# Binding a putative Bacteroidota enzyme

A loop tyrosine, ringed by side chains from two helices of the starting minibinder, is the landmark of this site on a putative enzyme from Bacteroidota. All structures and binding outcomes here come from computation, not measurement.

Target sequence: MNIDQLKYPIGQFNCPEIITDDILSTWISEIQHFPEQIVAVTDGLSKEELHWKYRPYGWNIKQVVHHCADSHSNALIRFKLALTENNPTIKPYAEDVWAELSDGTDDDISYSLLILKGLHHKWHLLMVNMDEKDWEKTYFHPESNKSFTLKSVAGLYAWHCNHHLAHIKQALLHKNNF

Starting binder: MVERIMALPRSEQFLVLIAIADRLIAENPDSPDAKEVRRLLRSEPDASDDSLPWSDPRRARYDARMRRFLERVL

Predicted complex (target, then binder):
């Protein structure tokens, strides 16, 4: 068992040193289309299938879906903070603890899918109206002790969309074997 | 033994924790130690939306938690 491949089926995010307009356009498009992609991979799944895990002792499919809604809600807020303040400190959150809350373990994923549809529309509208100066704005992540440009953050979340899509597909491929 | 495990690569530490979890769950799935090892395995960074390596403080907190657990069960 290659546990690193199970954890990171598309590898970790490596931000390119130079983010070209073509690279950024690709990332914006990946974020824009994520809601329809996550709907496509989860459509028609039974309650049993939603409990399948993507790795040993990892999250099940429903938790991945709910996590994407939580994570990308935070991401939209962080974008807006960076656009309206000077390098604001964002608040980290405990993803693993949130995934165990009652809304993170809900067998009905439709409401998190609805959240993703709405928030990704708003997120895309922000991104397509940002100029070069906007993309260079930053936020400070106190857990990383580091500031991140919104340009690099777009890359991170384009990867995050694909990362968790790959987790869902992996859980389906391996069925109830984790 | 604990120091040897703490010196392993993350992936090998993870496999050690899986082996411990399987044993503890087979003995008593509701024990505090079975619950703790599940929490350690669930808290790995592949679930994080940051995807970047944990910050030094977050990594240190996780490592301290794992060390305390291993000292208790080994």
């Amino acid at each position: 068992m290659n546990i690193d491949q199970l954890k990171y089926p598309i590898g970790q995010f490596n931000c390119p040193e130079i983010i070209t307009d073509d690279i950024l356009s690709t990332w914006i498009s990946e974020i824009q289309h994520f809601p329809e992609q996550i709907v496509a991979v989860t459509d028609g799944l039974s309650k049993e299938e939603l409990h399948w895990k993507y790795r040993p002792y990892g999250w099940n499919i429903k938790q991945v879906v709910h996590h994407c809604a939580d994570s990308h809600s935070n991401a939209l807020i962080r974008f807006k903070l960076a656009l309206t303040e000077n390098n604001p400190t964002i608040k980290p959150y405990a993803e693993d603890v949130w995934a165990e809350l009652s809304d993170g373990t809900d067998d009905d994923i439709s409401y998190s899918l609805l959240i993703l549809k709405g928030l990704h529309h708003k997120w895309h509208l922000l991104m397509v109206n940002m100029d070069e100066k906007d993309w260079e704005k930053t936020y400070f992540h106190p857990e990383s002790n580091k500031s991140f440009t919104l340009k690099s953050v777009a890359g991170l979340y384009a990867w995050h969309c694909n990362h968790h899509l790959a987790h869902i597909k992996q859980a389906l491929l391996h069925k109830n074997n984790f | 033994m604990v120091e040897r495990i703490m010196a392993l690569p993350r992936s090998e530490q993870f496999l050690v924790l899986i082996a411990i979890a399987d044993r503890l769950i087979a003995e008593n799935p509701d024990s505090p130690d079975a619950k703790e090892v599940r929490r350690l395995l669930r808290s790995e960074p592949d679930a994080s939306d940051d995807s970047l390596p944990w910050s030094d403080p977050r990594r240190a907190r996780y490592d301290a938690r794992m060390r305390r657990f291993l000292e208790r069960v080994l």

Each variant is built on the incumbent, the best design so far, and compared with it. Swapped residues are always the binder's, and the partners they touch are the target's.

## The binder's long loop and flanking helices

What follows from P29A, A47S and D49P? Pro29 has no steady partner, Ala47 touches Trp59 and His67, and Asp49 hydrogen-bonds to Ser71, Tyr93 and Tyr157 near the like-charged Glu95.

Result: Predicted binding is essentially unchanged, and the incumbent stays. Ser47 adds hydrogen bonds to Tyr54 and His164, while Pro49 rests against Leu156, Tyr157 and His160. Gains and losses may cancel.

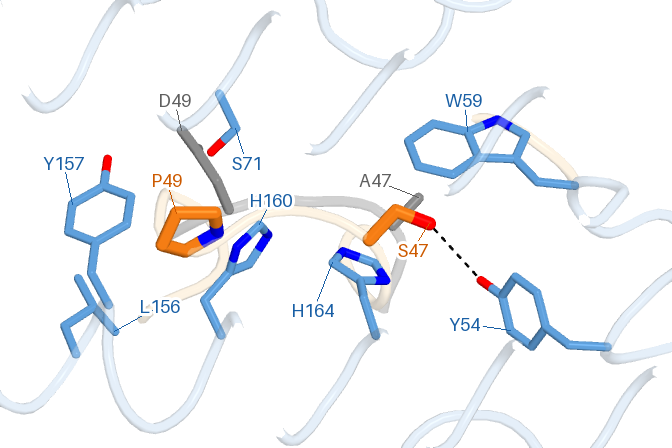
D49P and A47S near target Tyr54, Trp59, Tyr157 and His160, with old side chains gray, new ones orange and target residues blue. Here and below, any dashes link polar atoms that lie close in one sampled model; the text counts only contacts that most of the models share.

How do D22A and E44R fare? Asp22 hydrogen-bonds to the landmark Tyr57, and Glu44 forms a salt bridge with Lys7.

Result: Computed binding drops sharply, and no reliable pose emerges. Alanine lacks the hydrogen-bonding side chain, and arginine could repel Lys7.

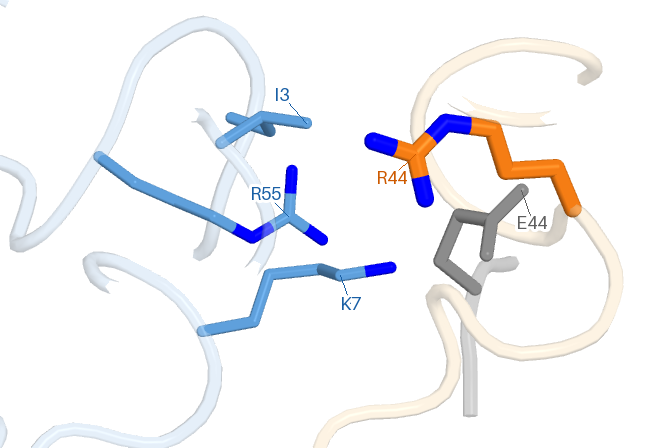
E44R with target Ile3, Lys7 and Arg55.

What about I18F, R42D and S43Y? Ile18 lies against Pro56 and Tyr57, Arg42 pairs with Glu100, and Ser43 hydrogen-bonds to Asp96.

Result: The variant scores far below the incumbent in silico, with its placement uncertain. Aspartate may be repelled by Glu100, and the new rings may crowd their neighbours.

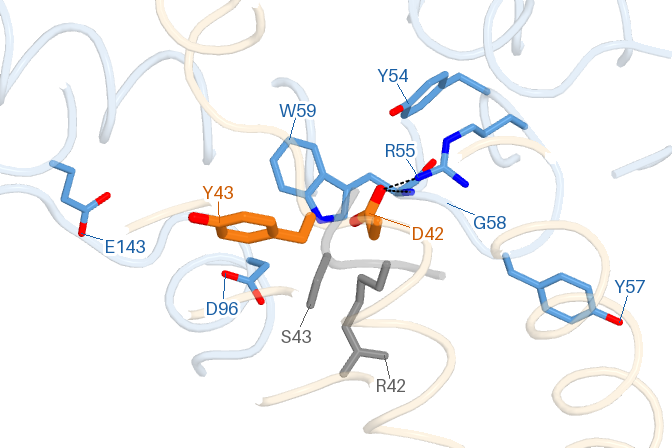
R42D and S43Y with target Arg55, Tyr57, Trp59 and Asp96.

What do L41D, E44D and D46G do? Leu41 touches Arg55 and Tyr57, and Glu44 pairs with Lys7. Asp46 bridges to Arg55 and hydrogen-bonds to Tyr8, Tyr54 and His163.

Result: Predicted binding is greatly reduced, leaving no trustworthy pose. Losing Asp46's carboxylate and putting a charge beside Tyr57 are both plausible causes.

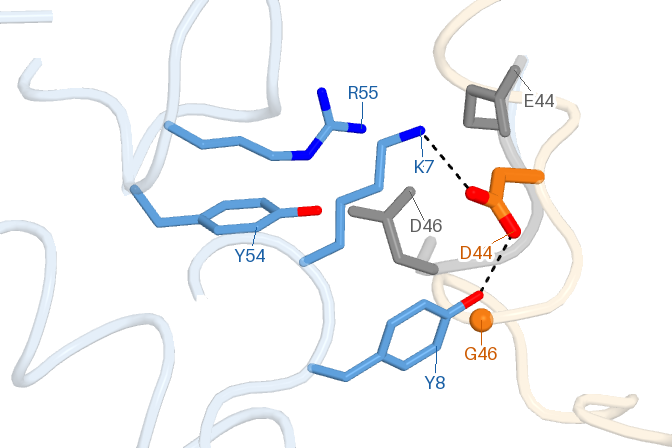
D46G and E44D with target Lys7, Tyr8, Tyr54 and Arg55.

Where do I25V, A47N and F69L lead? Ile25 leans on Tyr57, Ala47 meets Trp59 and His67, and Phe69 has no lasting target contact.

Result: Computed binding goes up, making this the incumbent. Asn47 hydrogen-bonds to Tyr54 and stays against Trp59, while Val25 only grazes Tyr57. Ser47 also reached Tyr54 without a net gain, so the contacts do not fully explain the improvement.

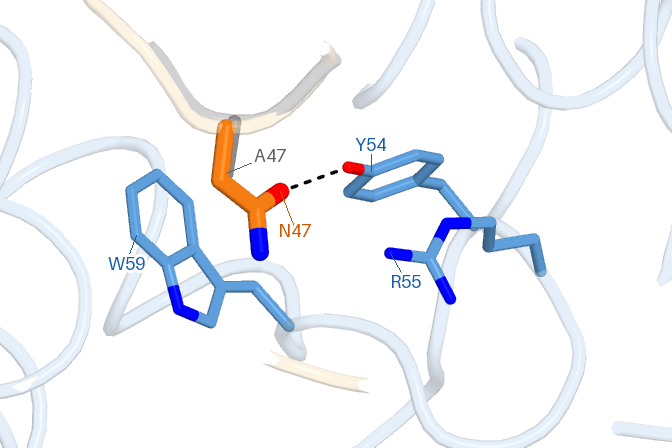
A47N with target Tyr54, Arg55 and Trp59.

## Around the target's Ile3 and Lys7

What happens with F14W, L41I and P45L? Phe14 sits against Ile3, Lys7 and Arg55, Leu41 touches Arg55 and Tyr57, and Pro45 brushes Tyr8.

Result: This variant underperforms badly in silico. Ile41 keeps leucine's contacts, but Trp14 loses Arg55 and Leu45 has no steady partner. The binder's Glu44–Lys7 bridge and Asp46–Tyr54 hydrogen bond also disappear, perhaps because the loop relies on proline's stiffness.

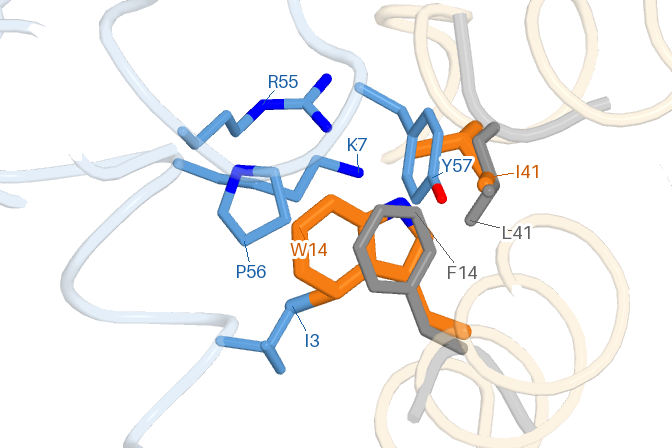
F14W and L41I with target Ile3, Lys7, Arg55 and Tyr57.

How about S11V and E44W? Ser11 skims Ile3 and Asp4, while Glu44 pairs with Lys7.

Result: Predicted binding falls steeply. Val11 remains marginal, Trp44 scarcely reaches Lys7, and binder Asp46 loses its hydrogen bonds to Tyr54 and His163. A bulky ring with no comparable polar partner may unsettle the loop.

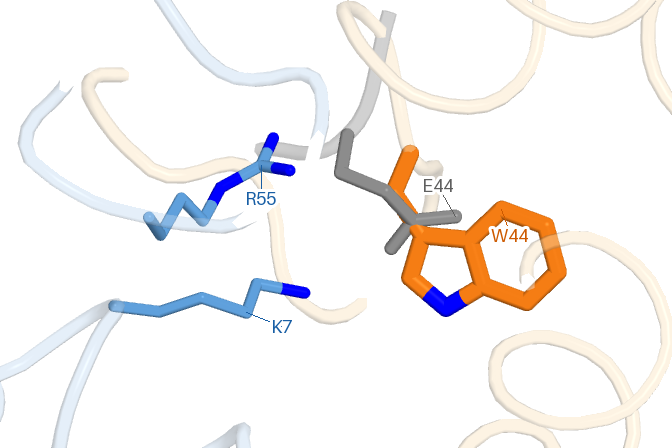
E44W with target Lys7 and Arg55.

## The loop among the target's histidines

What comes of S48G, D49G and S51L? Ser48 hydrogen-bonds to Glu95, and Ser51 touches Trp159. Asp49 has polar links to Ser71, Arg78, Tyr93 and Tyr157 but lies near Glu95.

Result: The variant far outperforms the incumbent in silico and replaces it. Gly48's backbone hydrogen-bonds to His67 and His160, Gly49 makes little contact, and Leu51 settles against His141, Glu143 and Ser144. Glycines may let the backbone nestle closer while leucine covers new surface. Relieving repulsion from Glu95 could help, though the Pro49 variant removed that charge without benefit.

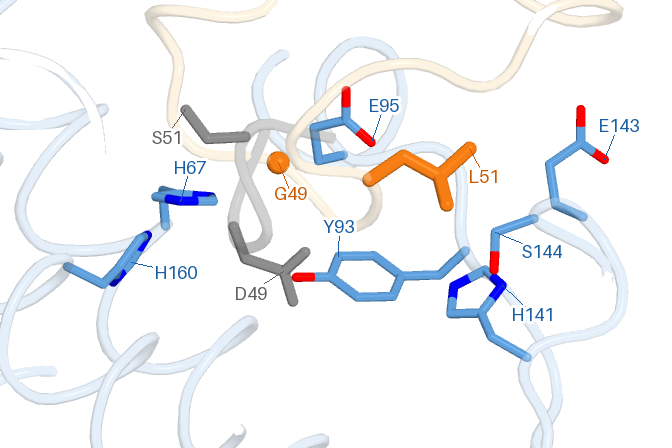
D49G and S51L with target His67, Glu95, His141, Glu143 and Ser144.

What is the effect of D46N, G48A and L51M? Asp46 bridges to Arg55 among other contacts, Gly48 bonds to His67 and His160, and Leu51 covers His141, Glu143 and Ser144.

Result: Computed binding goes down, and the pose shifts. Asn46 and Ala48 merely brush Tyr8 and Gln12 respectively, while Met51 moves to Phe13, Phe148, Ser152 and Leu156. The lost charge or added methyl group may dislodge the loop.

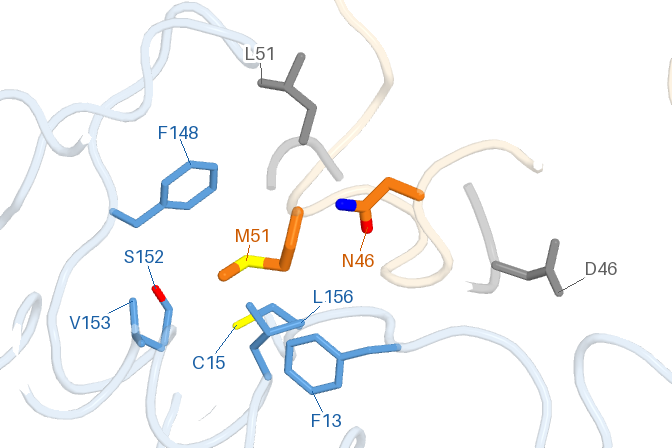
D46N and L51M with target Phe13, Phe148 and Leu156, the old binder overlaid on the new pose.

What do L15A, D22A and N47G bring? Leu15 touches Ile3, Asp22 holds Tyr57, and Asn47 lies against Trp59 with backbone bonds to His67 and His164.

Result: Predicted binding is much reduced. Ala15 loses Ile3, Ala22 keeps only a backbone bond to Tyr57, and Gly47 bonds to Tyr8 instead. Trimming these side chains probably weakens several footholds at once.

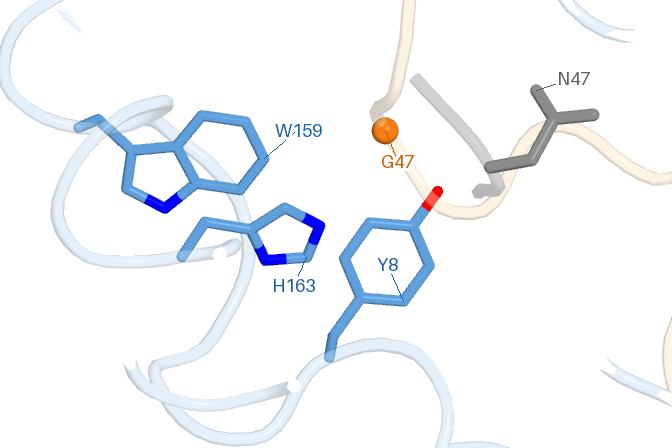
N47G with target Tyr8, Trp159 and His163, the old binder overlaid on the new pose.

## Helix contacts and loop side chains

How does the design respond to F14T, L15I and L41Y? Phe14 meets Ile3 and Arg55, Leu15 meets Ile3, and Leu41 touches Arg55 and Tyr57.

Result: It scores far below the incumbent computationally and finds no dependable pose. Threonine may cover too little of Ile3, and tyrosine may be too large beside Tyr57.

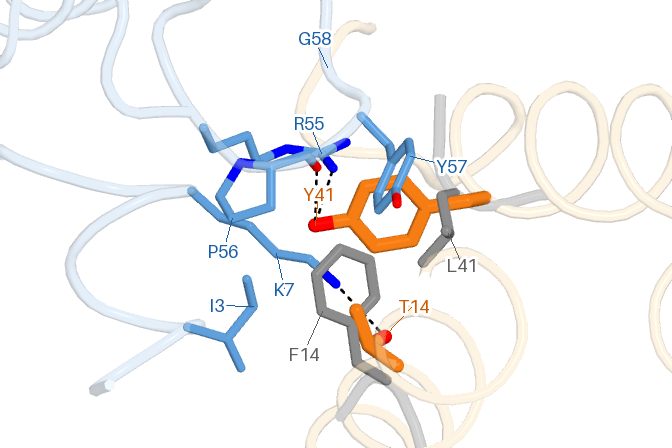
L41Y and F14T with target Ile3, Arg55, Pro56 and Tyr57.

What about E44L, G49R and L51K? Glu44 pairs with Lys7, Gly49 grazes His67 and Glu95, and Leu51 rests on His141, Glu143 and Ser144.

Result: Computed binding goes down heavily, with a shifted pose. Arg49 gains a salt bridge to Glu95, but Leu44 loses Lys7 and Lys51 moves to Gln12. The new charge pair apparently cannot offset the disrupted fit.

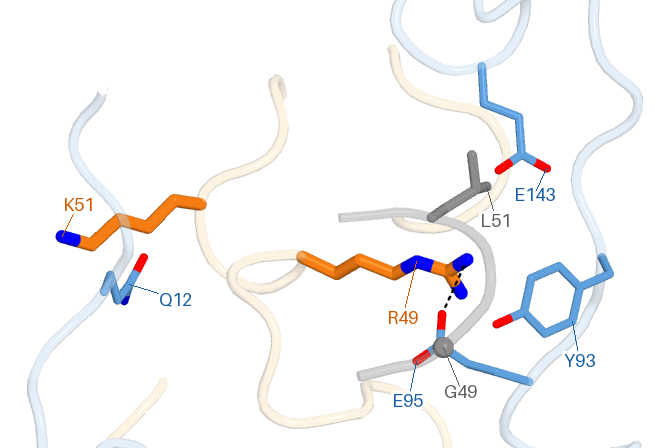
L51K and G49R with target Gln12, Glu95 and Glu143, the old binder overlaid on the new pose.

What follows from R42T, N47Y and P57H? Arg42 bridges to Glu100, Asn47 engages Trp59, His67 and His164, and the binder's Pro57 has no steady partner.

Result: The variant underperforms in silico. Thr42 loses the bridge, and Tyr47 keeps Trp59 but neither histidine bond. Binder Gly48 also lets go of His160, suggesting that the ring displaces the backbone.

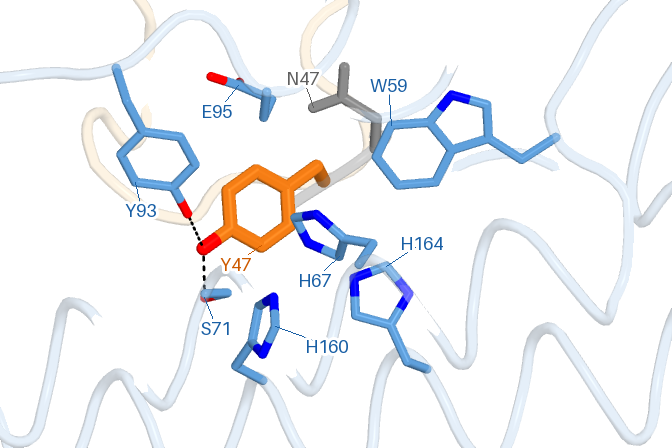
N47Y with target Trp59, His67, His160 and His164.

How do F14M, N47A and G48S fare? Phe14 touches Ile3 and Arg55, Asn47 meets Trp59, His67 and His164, and Gly48 bonds to His67 and His160.

Result: Predicted binding drops a long way, and the pose is unresolved. Ala47 and Ser48 were both present at the start, so their effect may depend on the surrounding loop, or losing Phe14's ring may be responsible.

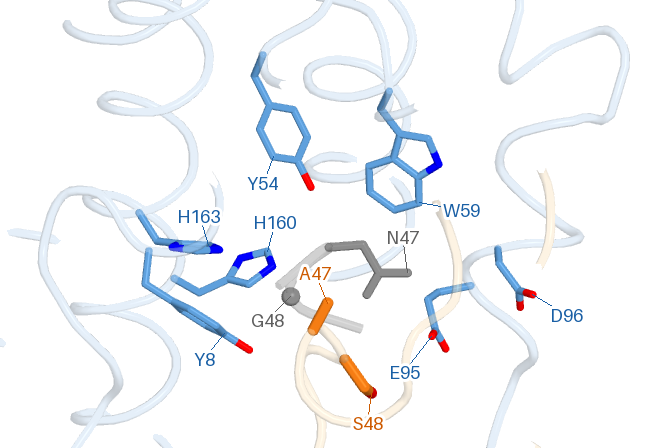
N47A and G48S with target Tyr54, Trp59, Glu95 and His160, the variant overlaid on the earlier design's pose.

What do N28D and E44S do? Asn28 has no lasting target contact, and Glu44 forms its salt bridge with Lys7.

Result: Predicted binding is improved, and this becomes the incumbent. Ser44 hydrogen-bonds to Lys7, while Asp28 has no steady partner. The binder also regains its Phe14–Lys7, Ser43–Asp96 and Asn47–Tyr54 contacts. A small polar residue may let the loop seat better, though Asp28 could contribute indirectly.

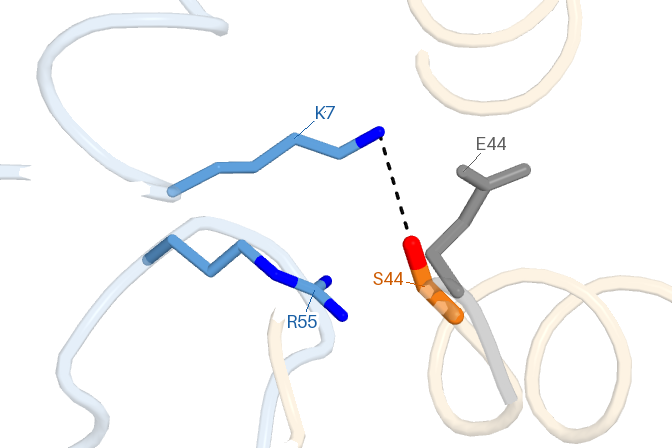
E44S with target Lys7 and Arg55.

## What the target wants

The best design carries I25V, N28D, E44S, A47N, S48G, D49G, S51L and F69L. It has a confidently modelled interface and far outperforms the start in silico.

Final binder: MVERIMALPRSEQFLVLIAIADRLVAEDPDSPDAKEVRRLLRSSPDNGGDLLPWSDPRRARYDARMRRLLERVL

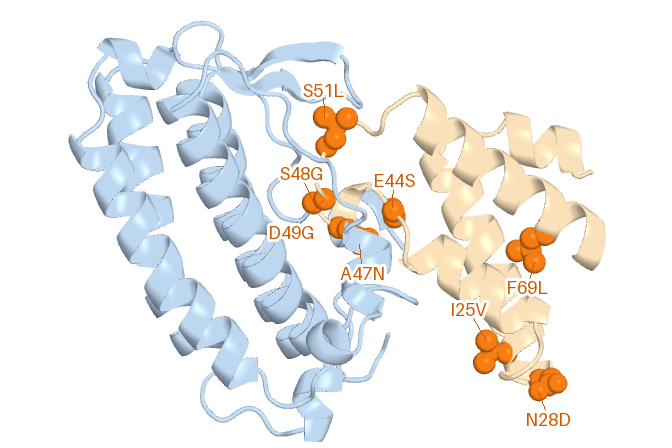
The final complex, with the target pale blue, the binder pale orange and side chains changed from the start as orange spheres.

Because swaps came in groups, single-position preferences are inferences. On the helices, the predictions favor nonpolar Phe14 and Leu15 over target Ile3, Ile18 and Leu41 against Tyr57, Asp22 hydrogen-bonding to that tyrosine, and Arg42 opposite Glu100.

In the loop, they favor a small polar Ser44 by Lys7, an acidic Asp46 by Arg55, and Asn47 beside Tyr54 and Trp59. Glycines suit 48 and 49, with the Gly48 backbone reaching His67 and His160. Leucine suits 51, against His141 and Phe148. Binder Asp50, never swapped, bridges to Arg78.

The predictions argue against bulky or positive residues at 44, a large ring at 47, and added positive charges at 49 and 51. They also discourage replacing Phe14, Leu41 or Gly48, or removing the charge of Asp46.